# Fitting a nanobody to a P-II nitrogen regulator

The surface this nanobody covers is formed by two helices, several strands and neighbouring loops, where methionines, valines and leucines lie among charged side chains. It belongs to a P-II family nitrogen regulator from Nitrososphaerota.

Target sequence: MAGEKMNLPFEVSYSEKPSKQSKGMKRLAVIVKPENLDSMISSLREMGLEATIYDVRGAGKEKQRVASGRGSGTSDLGYTTRKVVATVVKSDDVDQVVEKMKTALAGDKAVVMISQVDDLVMI

Starting nanobody: QLQLVESGGGLVQAGGSMRLSCAASATIFSLDLGWHRQAPGKQRELVAKIDFDDTDYDDSVKGRFTISRDNTKNTVYLQMNSLKVEDTAVYYCAASAVFSLSGPRWGQGTQVTVSS

In silico complex, binder last:
Amino acid sequence: MAGEKMNLPFEVSYSEKPSKQSKGMKRLAVIVKPENLDSMISSLREMGLEATIYDVRGAGKEKQRVASGRGSGTSDLGYTTRKVVATVVKSDDVDQVVEKMKTALAGDKAVVMISQVDDLVMI
Amino acid sequence: QLQLVESGGGLVQAGGSMRLSCAASATIFSLDLGWHRQAPGKQRELVAKIDFDDTDYDDSVKGRFTISRDNTKNTVYLQMNSLKVEDTAVYYCAASAVFSLSGPRWGQGTQVTVSS
């Protein structure tokens, strides 16, 4: 059923690029602490890239808020404040852009989500 | 903000050659790049573009013009050979990130005049 199956794998032996893959693009979404936002945006601008910024909260750190269900009167699930900085780049550029992102973090750690972009259309 | 500056234009005899350069204020390795031109009284038209290793040319310049890039110098080039009077125009460099909310950036243009 899936259209991906008919779009078989491939082979670099194709002499013509399929229209669906003509751009070879990846979405990069890096999750950073708020204090690293400005340096991240500046680094992307140095590369001529534009980005979108999302205000998010991370969940998954253990804070032990309501161990017995009778804890404090307020429940704190340990949400952390983060920013997602997202852009789209050519697949060939991913490694260089990720390296620039690492430099912008100045030793802090971050998660970068990398996903395929089938098309990017201006309307 | 990305800035583009064209250079290399001028006066050249028909049949001659000329190379245009476009210097970018940011790294260009991730950008889509192209050259356009505008002759007097005509609309701006695409001349050549480069996307990854793929180049594409307007039919009127195929075989005579070559677009190339030097990522270490953040510069894109247009080598123009076998120039004709019809190639007389202001030539503009254009660049855009693949993802752009602001659209492509243009240089100020460089005049190319081909005399017979």

Each round tests one mutation against the template, meaning the best design so far. Residues are numbered sequentially along each chain, without an antibody numbering scheme. Every structure, gain, loss and tie here is computed, not measured.

## Round 1: F29M

Problem: Can flexible methionine replace an aromatic ring in CDR1, the first binding loop, through F29M?

Solution: Computed binding is about the same, so the template stays. Neither version can be placed reliably on the target, leaving no trustworthy contacts to compare.

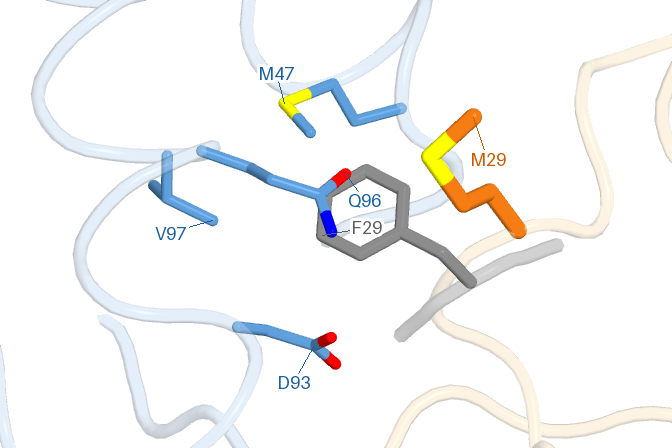
F29M with target Met47, Asp93, Gln96 and Val97; close-ups show the old side chain in gray, the new in orange and target residues in blue. In every panel, a dashed line is a polar contact in that particular model; the text goes by what most predictions agree on, which may be fewer bonds.

## Round 2: V98A

Problem: What happens when V98A trims a branched side chain in CDR3?

Solution: The mutation is predicted to impair binding and is dropped. Alanine offers less hydrophobic surface, a possible cause, but both poses are uncertain.

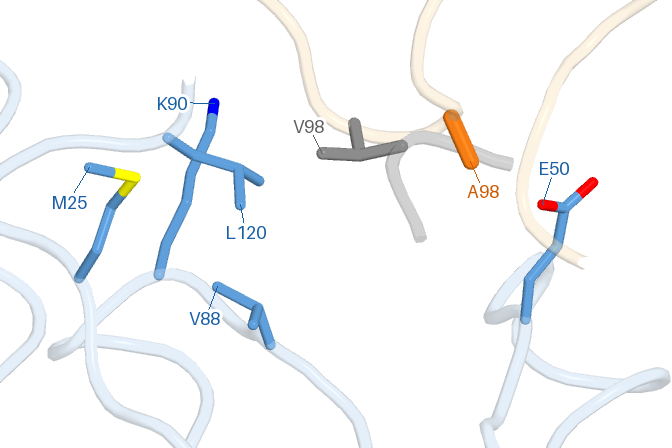
V98A with target Met25, Glu50, Val88, Lys90 and Leu120.

## Round 3: V98S

Problem: How does a small polar residue fare there, with V98S?

Solution: Computed binding goes down, and Val98 stays. There is still no dependable pose, though the two replacements together suggest that valine's nonpolar bulk is useful.

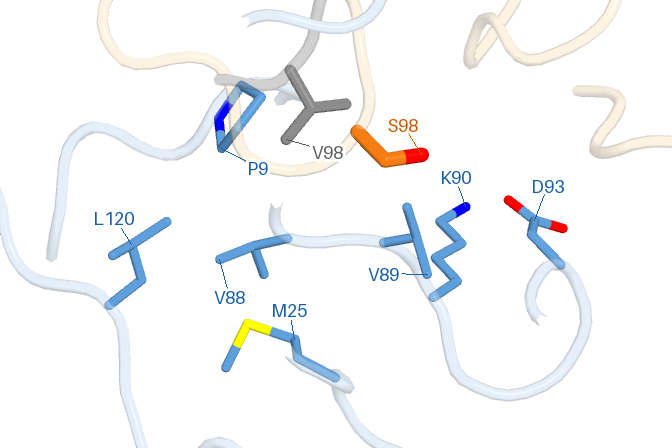
V98S with target residues including Met25, Val88, Val89 and Lys90.

## Round 4: L101K

Problem: Does a positive charge suit CDR3, as introduced by L101K?

Solution: This variant is expected to be a weaker binder and is set aside. Lysine is costlier to bury than leucine, but without a reliable pose for either design, the cause remains open.

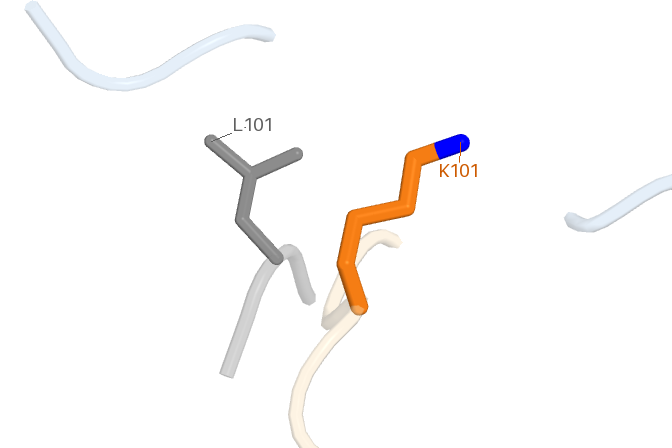
L101K, with the old binder laid onto the new pose and no target residue near enough to draw.

## Round 5: D54G

Problem: What follows when D54G removes an acidic side chain from CDR2?

Solution: Computed binding goes up sharply, and this variant becomes the template. The nanobody now has a credible pose, yet its Gly54 makes no consistent contact with the target, so direct contacts do not explain the gain. Glycine may allow a different loop conformation, or losing a charge may relieve repulsion in this aspartate-rich loop.

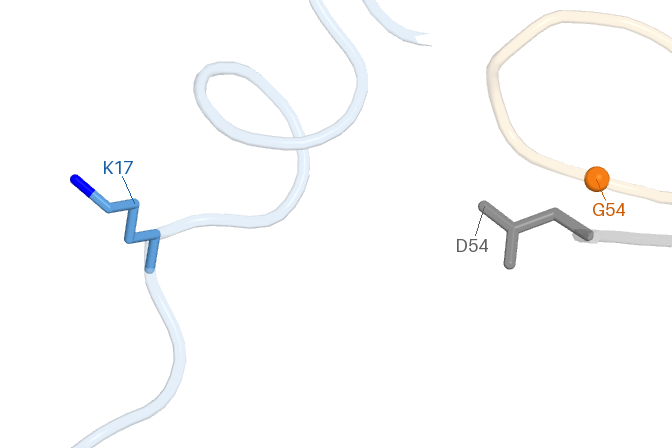
D54G with target Lys17.

## Round 6: L31D

Problem: Can CDR1 exchange a hydrophobic residue for an acid through L31D?

Solution: The exchange is predicted to impair binding severely. The template's Leu31 rests against target Gly48, whereas the aspartate variant has no reliable pose. Glycine leaves its backbone exposed, and leucine probably covers it more comfortably than a water-loving carboxylate can.

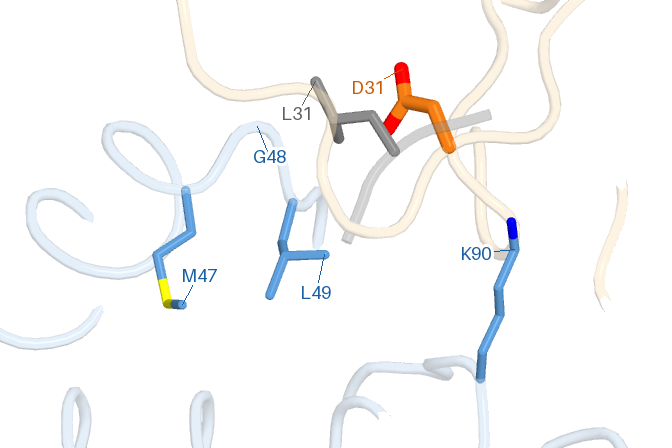
L31D with target Met47, Gly48, Leu49 and Lys90.

## Round 7: F29M

Problem: What does F29M do now that the template carries D54G?

Solution: Computed binding drops steeply. The binder's Phe29 nestles among target Met47, Asp93, Gln96 and Val97, spanning both helices; with methionine, the placement becomes uncertain. A rigid ring seems to suit this site. The tie in round 1 may simply mean that there was no settled interface to lose.

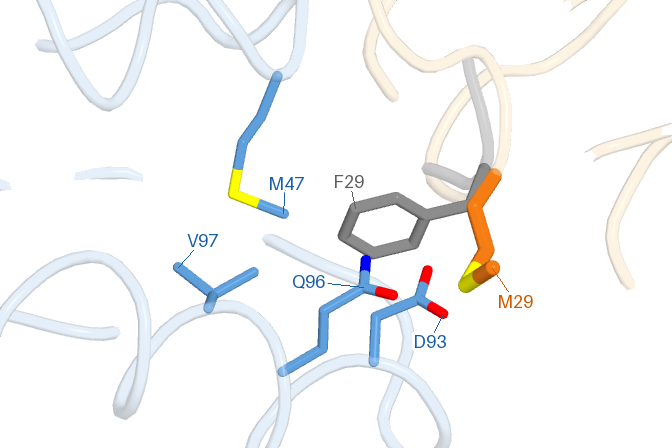
F29M with target Met47, Asp93, Gln96 and Val97.

## Round 8: T27Y

Problem: How does CDR1 respond to the larger, aromatic side chain of T27Y?

Solution: The mutation is predicted to improve binding and joins D54G in the template. The binder's Thr27 hydrogen-bonds to the backbone of target Glu46 through both its backbone and its side chain. Tyr27 keeps the backbone bond and trades the other for packing against target Glu46, Met47 and Lys100. Its ring plausibly gains by covering the nonpolar stretches of these long side chains.

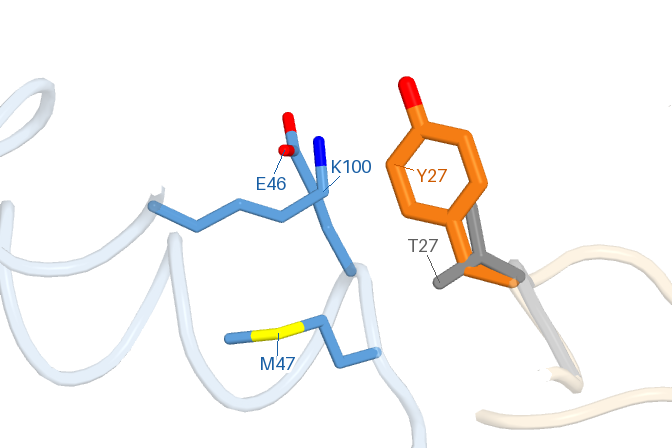
T27Y with target Glu46, Met47 and Lys100, the old binder laid onto the new pose.

## Round 9: L101F

Problem: Does L101F, an aliphatic-to-aromatic swap in CDR3, make a difference?

Solution: Predicted binding holds level, so the template keeps Leu101. Both residues hydrogen-bond through their backbone to target Glu50. Phenylalanine also leans on target Thr52, apparently for no net benefit.

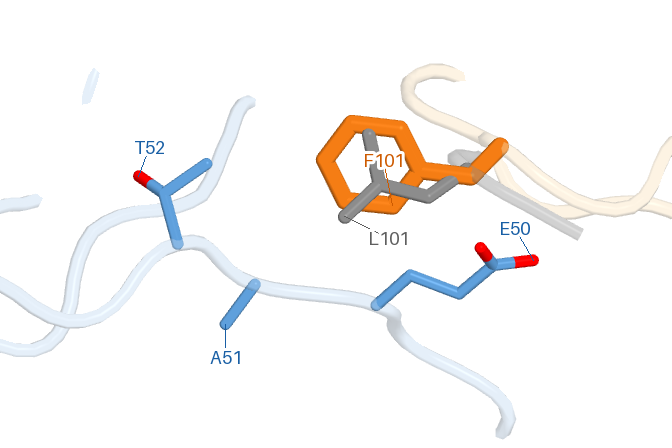
L101F with target Glu50, Ala51 and Thr52.

## Round 10: S30I

Problem: What if S30I makes a small CDR1 residue bulky and hydrophobic?

Solution: The result is expected to be a much weaker binder. Ser30 sits against target Asp93, and isoleucine additionally reaches target Met47 and Leu49, while binder Val98 gains target Val88 and Val89. However, binder Tyr27 loses its packing against target Glu46 and Lys100, and binder Phe29 loses target Asp93. The added bulk seems to dislodge more valuable neighbours.

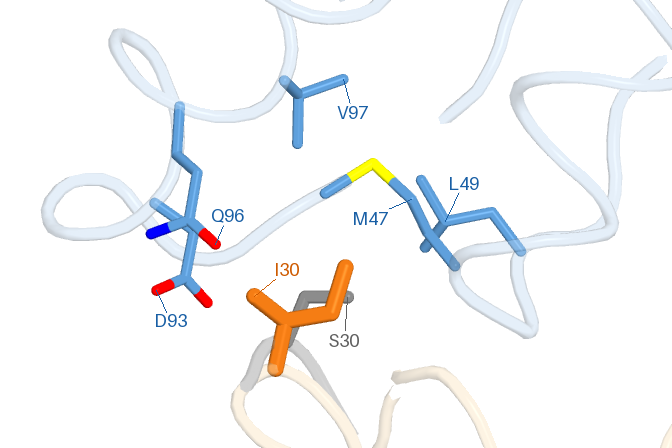
S30I with target Met47, Leu49, Asp93, Gln96 and Val97.

## Round 11: F29L

Problem: Can a branched hydrophobic residue stand in for the CDR1 phenylalanine, through F29L?

Solution: Computed binding goes far down. Phe29 touches target Met47, Asp93, Gln96, Val97 and Lys100, of which leucine retains only Asp93 and Gln96. Binder Tyr27 also stops packing against target Glu46 and Lys100, and binder Val98 trades target Met25 for Val88. New hydrogen bonds, from binder Ser30 to target Asp93 and from the binder's Leu31 backbone to target Lys90, do not compensate. Together with round 7, this suggests that the ring's shape matters beyond its hydrophobicity.

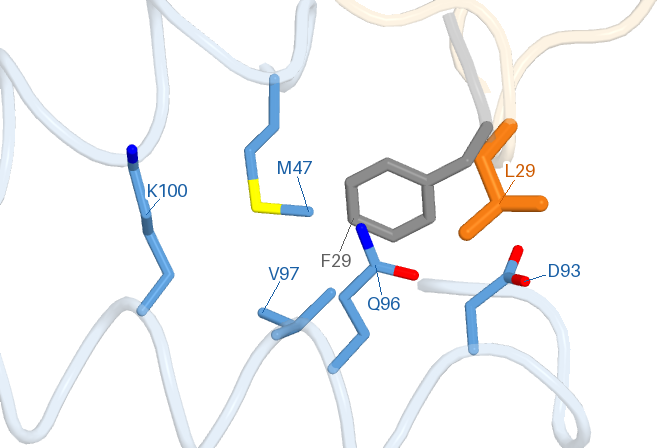
F29L with target Met47, Asp93, Gln96, Val97 and Lys100.

## Round 12: A26T

Problem: What comes of modestly enlarging a CDR1 residue with A26T?

Solution: Predicted binding is essentially unchanged, as is the template. Ala26 only grazes the target from Arg45 to Gly48, while threonine settles against Glu46 and Gly48. Closer contact here appears to be worth little.

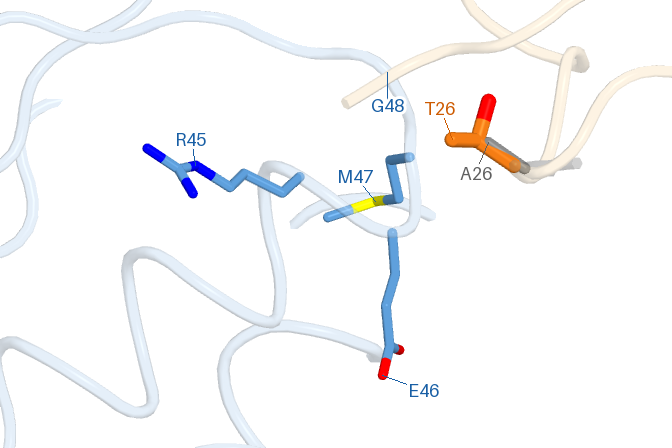
A26T with target Arg45, Glu46, Met47 and Gly48.

## Round 13: L31D

Problem: How does L31D fare with Tyr27 in the template?

Solution: Once again, computed binding falls sharply. Leucine's contact with target Gly48 gives way to an uncertain pose, so the nearby tyrosine apparently cannot offset an acid here.

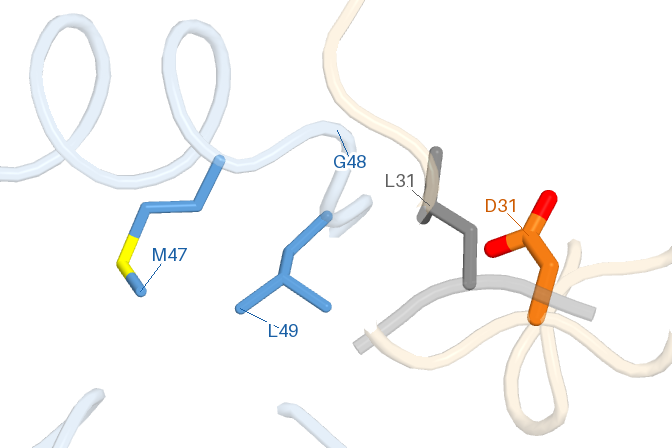
L31D with target Met47, Gly48 and Leu49.

## Round 14: F99R

Problem: What is the effect of F99R, which replaces a CDR3 ring with a long, positively charged side chain?

Solution: A far weaker binder is predicted. Phe99 lies across target Glu50, Ala51, Thr52, Val88 and Leu120, and the arginine variant cannot be placed with confidence. Despite the glutamate, this patch seems to favor nonpolar coverage over an opposite charge.

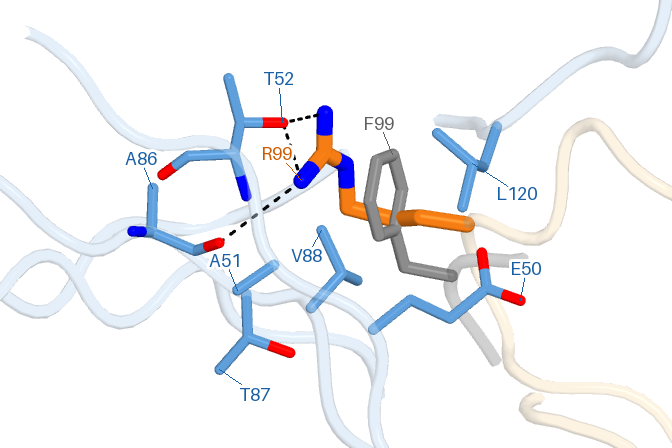
F99R with target residues including Glu50, Ala51, Thr52, Val88 and Leu120.

## Round 15: K49M

Problem: What happens when K49M removes a CDR2 charge while keeping a long side chain?

Solution: Computed binding goes down. The binder's Lys49 only brushes target Pro9, and methionine packs against it, so the contacts do not explain the loss. Lysine might help balance the acidic residues of its own loop.

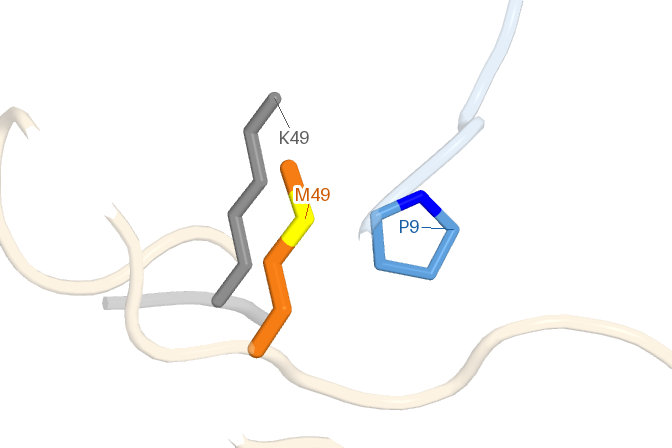
K49M with target Pro9.

## Round 16: F99T

Problem: Does a compact, uncharged residue suit CDR3, as in F99T?

Solution: The mutation is predicted to impair binding greatly. Phenylalanine's broad contact, including target Val88 and Leu120, gives way to an unsettled pose. Threonine is probably too small and polar to cover that surface.

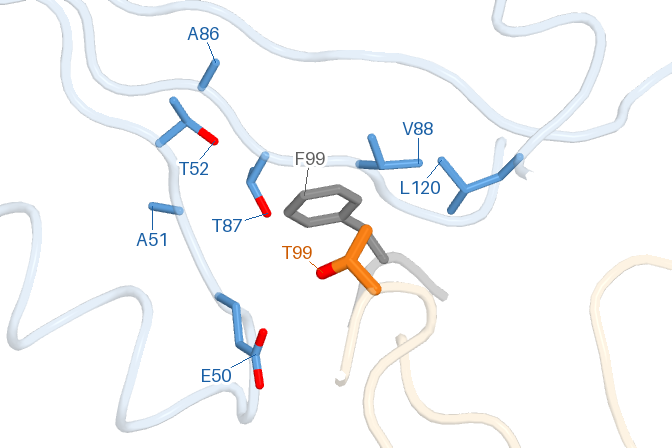
F99T with target residues including Glu50, Thr52, Val88 and Leu120.

## Round 17: L31F

Problem: What if the CDR1 leucine grows but stays hydrophobic, through L31F?

Solution: Modelled binding suffers a large drop. Leu31 fits against target Gly48, but phenylalanine leaves the nanobody without a dependable placement. Since aspartate also fares badly, this position likely depends on shape as well as nonpolar character.

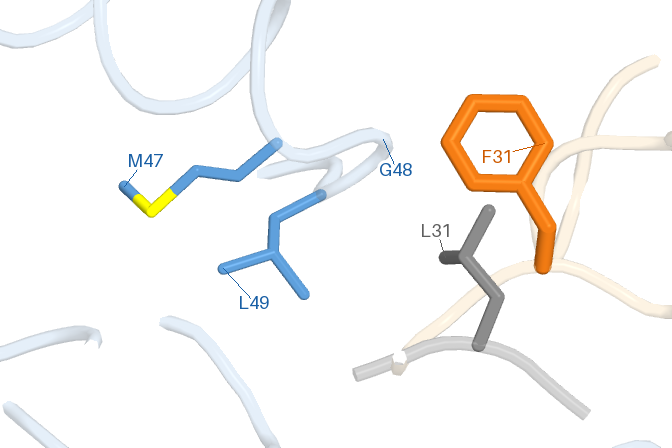
L31F with target Met47, Gly48 and Leu49.

## Round 18: F99K

Problem: Can lysine's flexible chain take the place of the CDR3 ring, through F99K?

Solution: This variant is expected to bind much more weakly. Lysine keeps contact with target Leu120 and forms a salt bridge with target Asp119, but gives up Glu50, Ala51, Thr52 and Val88. The ion pair seems a poor trade for the ring's packing, and Phe99 stays.

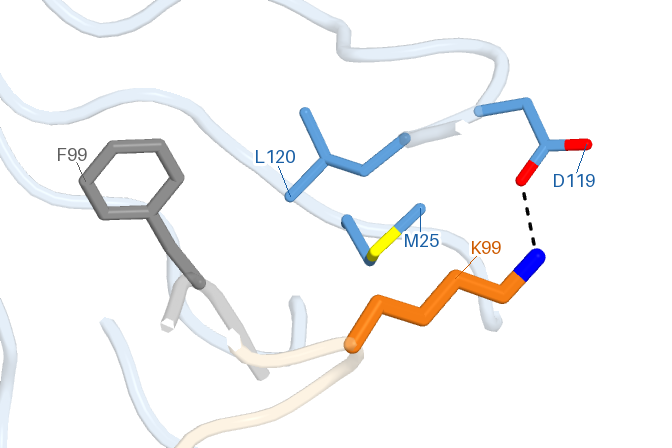
F99K with target Met25, Asp119 and Leu120, the old binder laid onto the new pose.

## Round 19: F52G

Problem: What follows when F52G removes an aromatic side chain from CDR2?

Solution: Computed binding goes up, and the mutation is kept. Phe52 presses against target Lys20 and Lys90, whereas glycine merely skims Lys90. The pose shifts, separating binder Arg69 from the like-charged target Lys90 but bringing binder Asp53 near the like-charged target Asp92. Removing the ring may let the nanobody seat itself better, though these mixed changes point to no single cause.

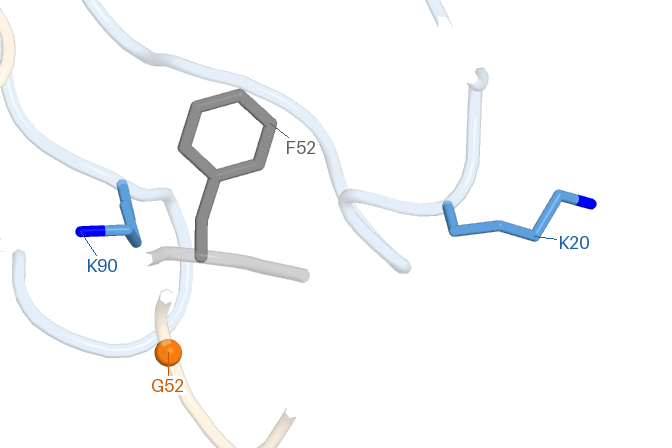
F52G with target Lys20 and Lys90.

## What this target wants from a binder

The best design overall carries T27Y/F52G/D54G. It has a confidently modelled interface and is predicted to bind far better than the start.

Final sequence: QLQLVESGGGLVQAGGSMRLSCAASAYIFSLDLGWHRQAPGKQRELVAKIDGDGTDYDDSVKGRFTISRDNTKNTVYLQMNSLKVEDTAVYYCAASAVFSLSGPRWGQGTQVTVSS

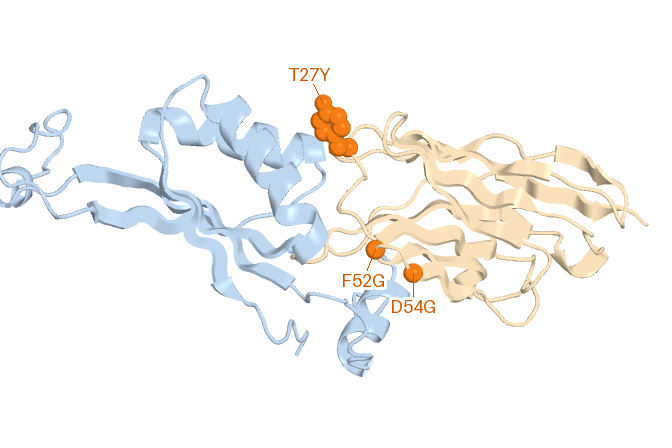
The final complex, with the target in pale blue, the binder in pale orange and side chains that differ from the start as orange spheres.

The predictions favor aromatic rings at three binder positions: Tyr27 against target Glu46, Met47 and Lys100; Phe29 across the two helices; and Phe99 over target Glu50, Ala51, Thr52 and Val88. Around them, they favor a small Ser30, Leu31 against target Gly48, and Val98 against target Met25, Val88 and Lys90, although that valine is tested only in the uncertain starting design.

Polar contacts complete the modelled interface. Binder Asp32 and Asp51 form salt bridges with target Lys90, while binder Ser100, Ser102 and the Leu101 backbone hydrogen-bond to target Glu50. No round isolates the value of these bonds. In CDR2, the predictions prefer lysine at position 49 and glycine at 52 and 54, despite little direct contact.

The changes to avoid, by these predictions, are replacing the binder's rings at 29 or 99, adding bulk at 30, putting an acid or a ring at 31 and, more tentatively, shrinking 98 or placing lysine at 101. Extra contacts appear to be of little use when they cost the aromatic residues their packing.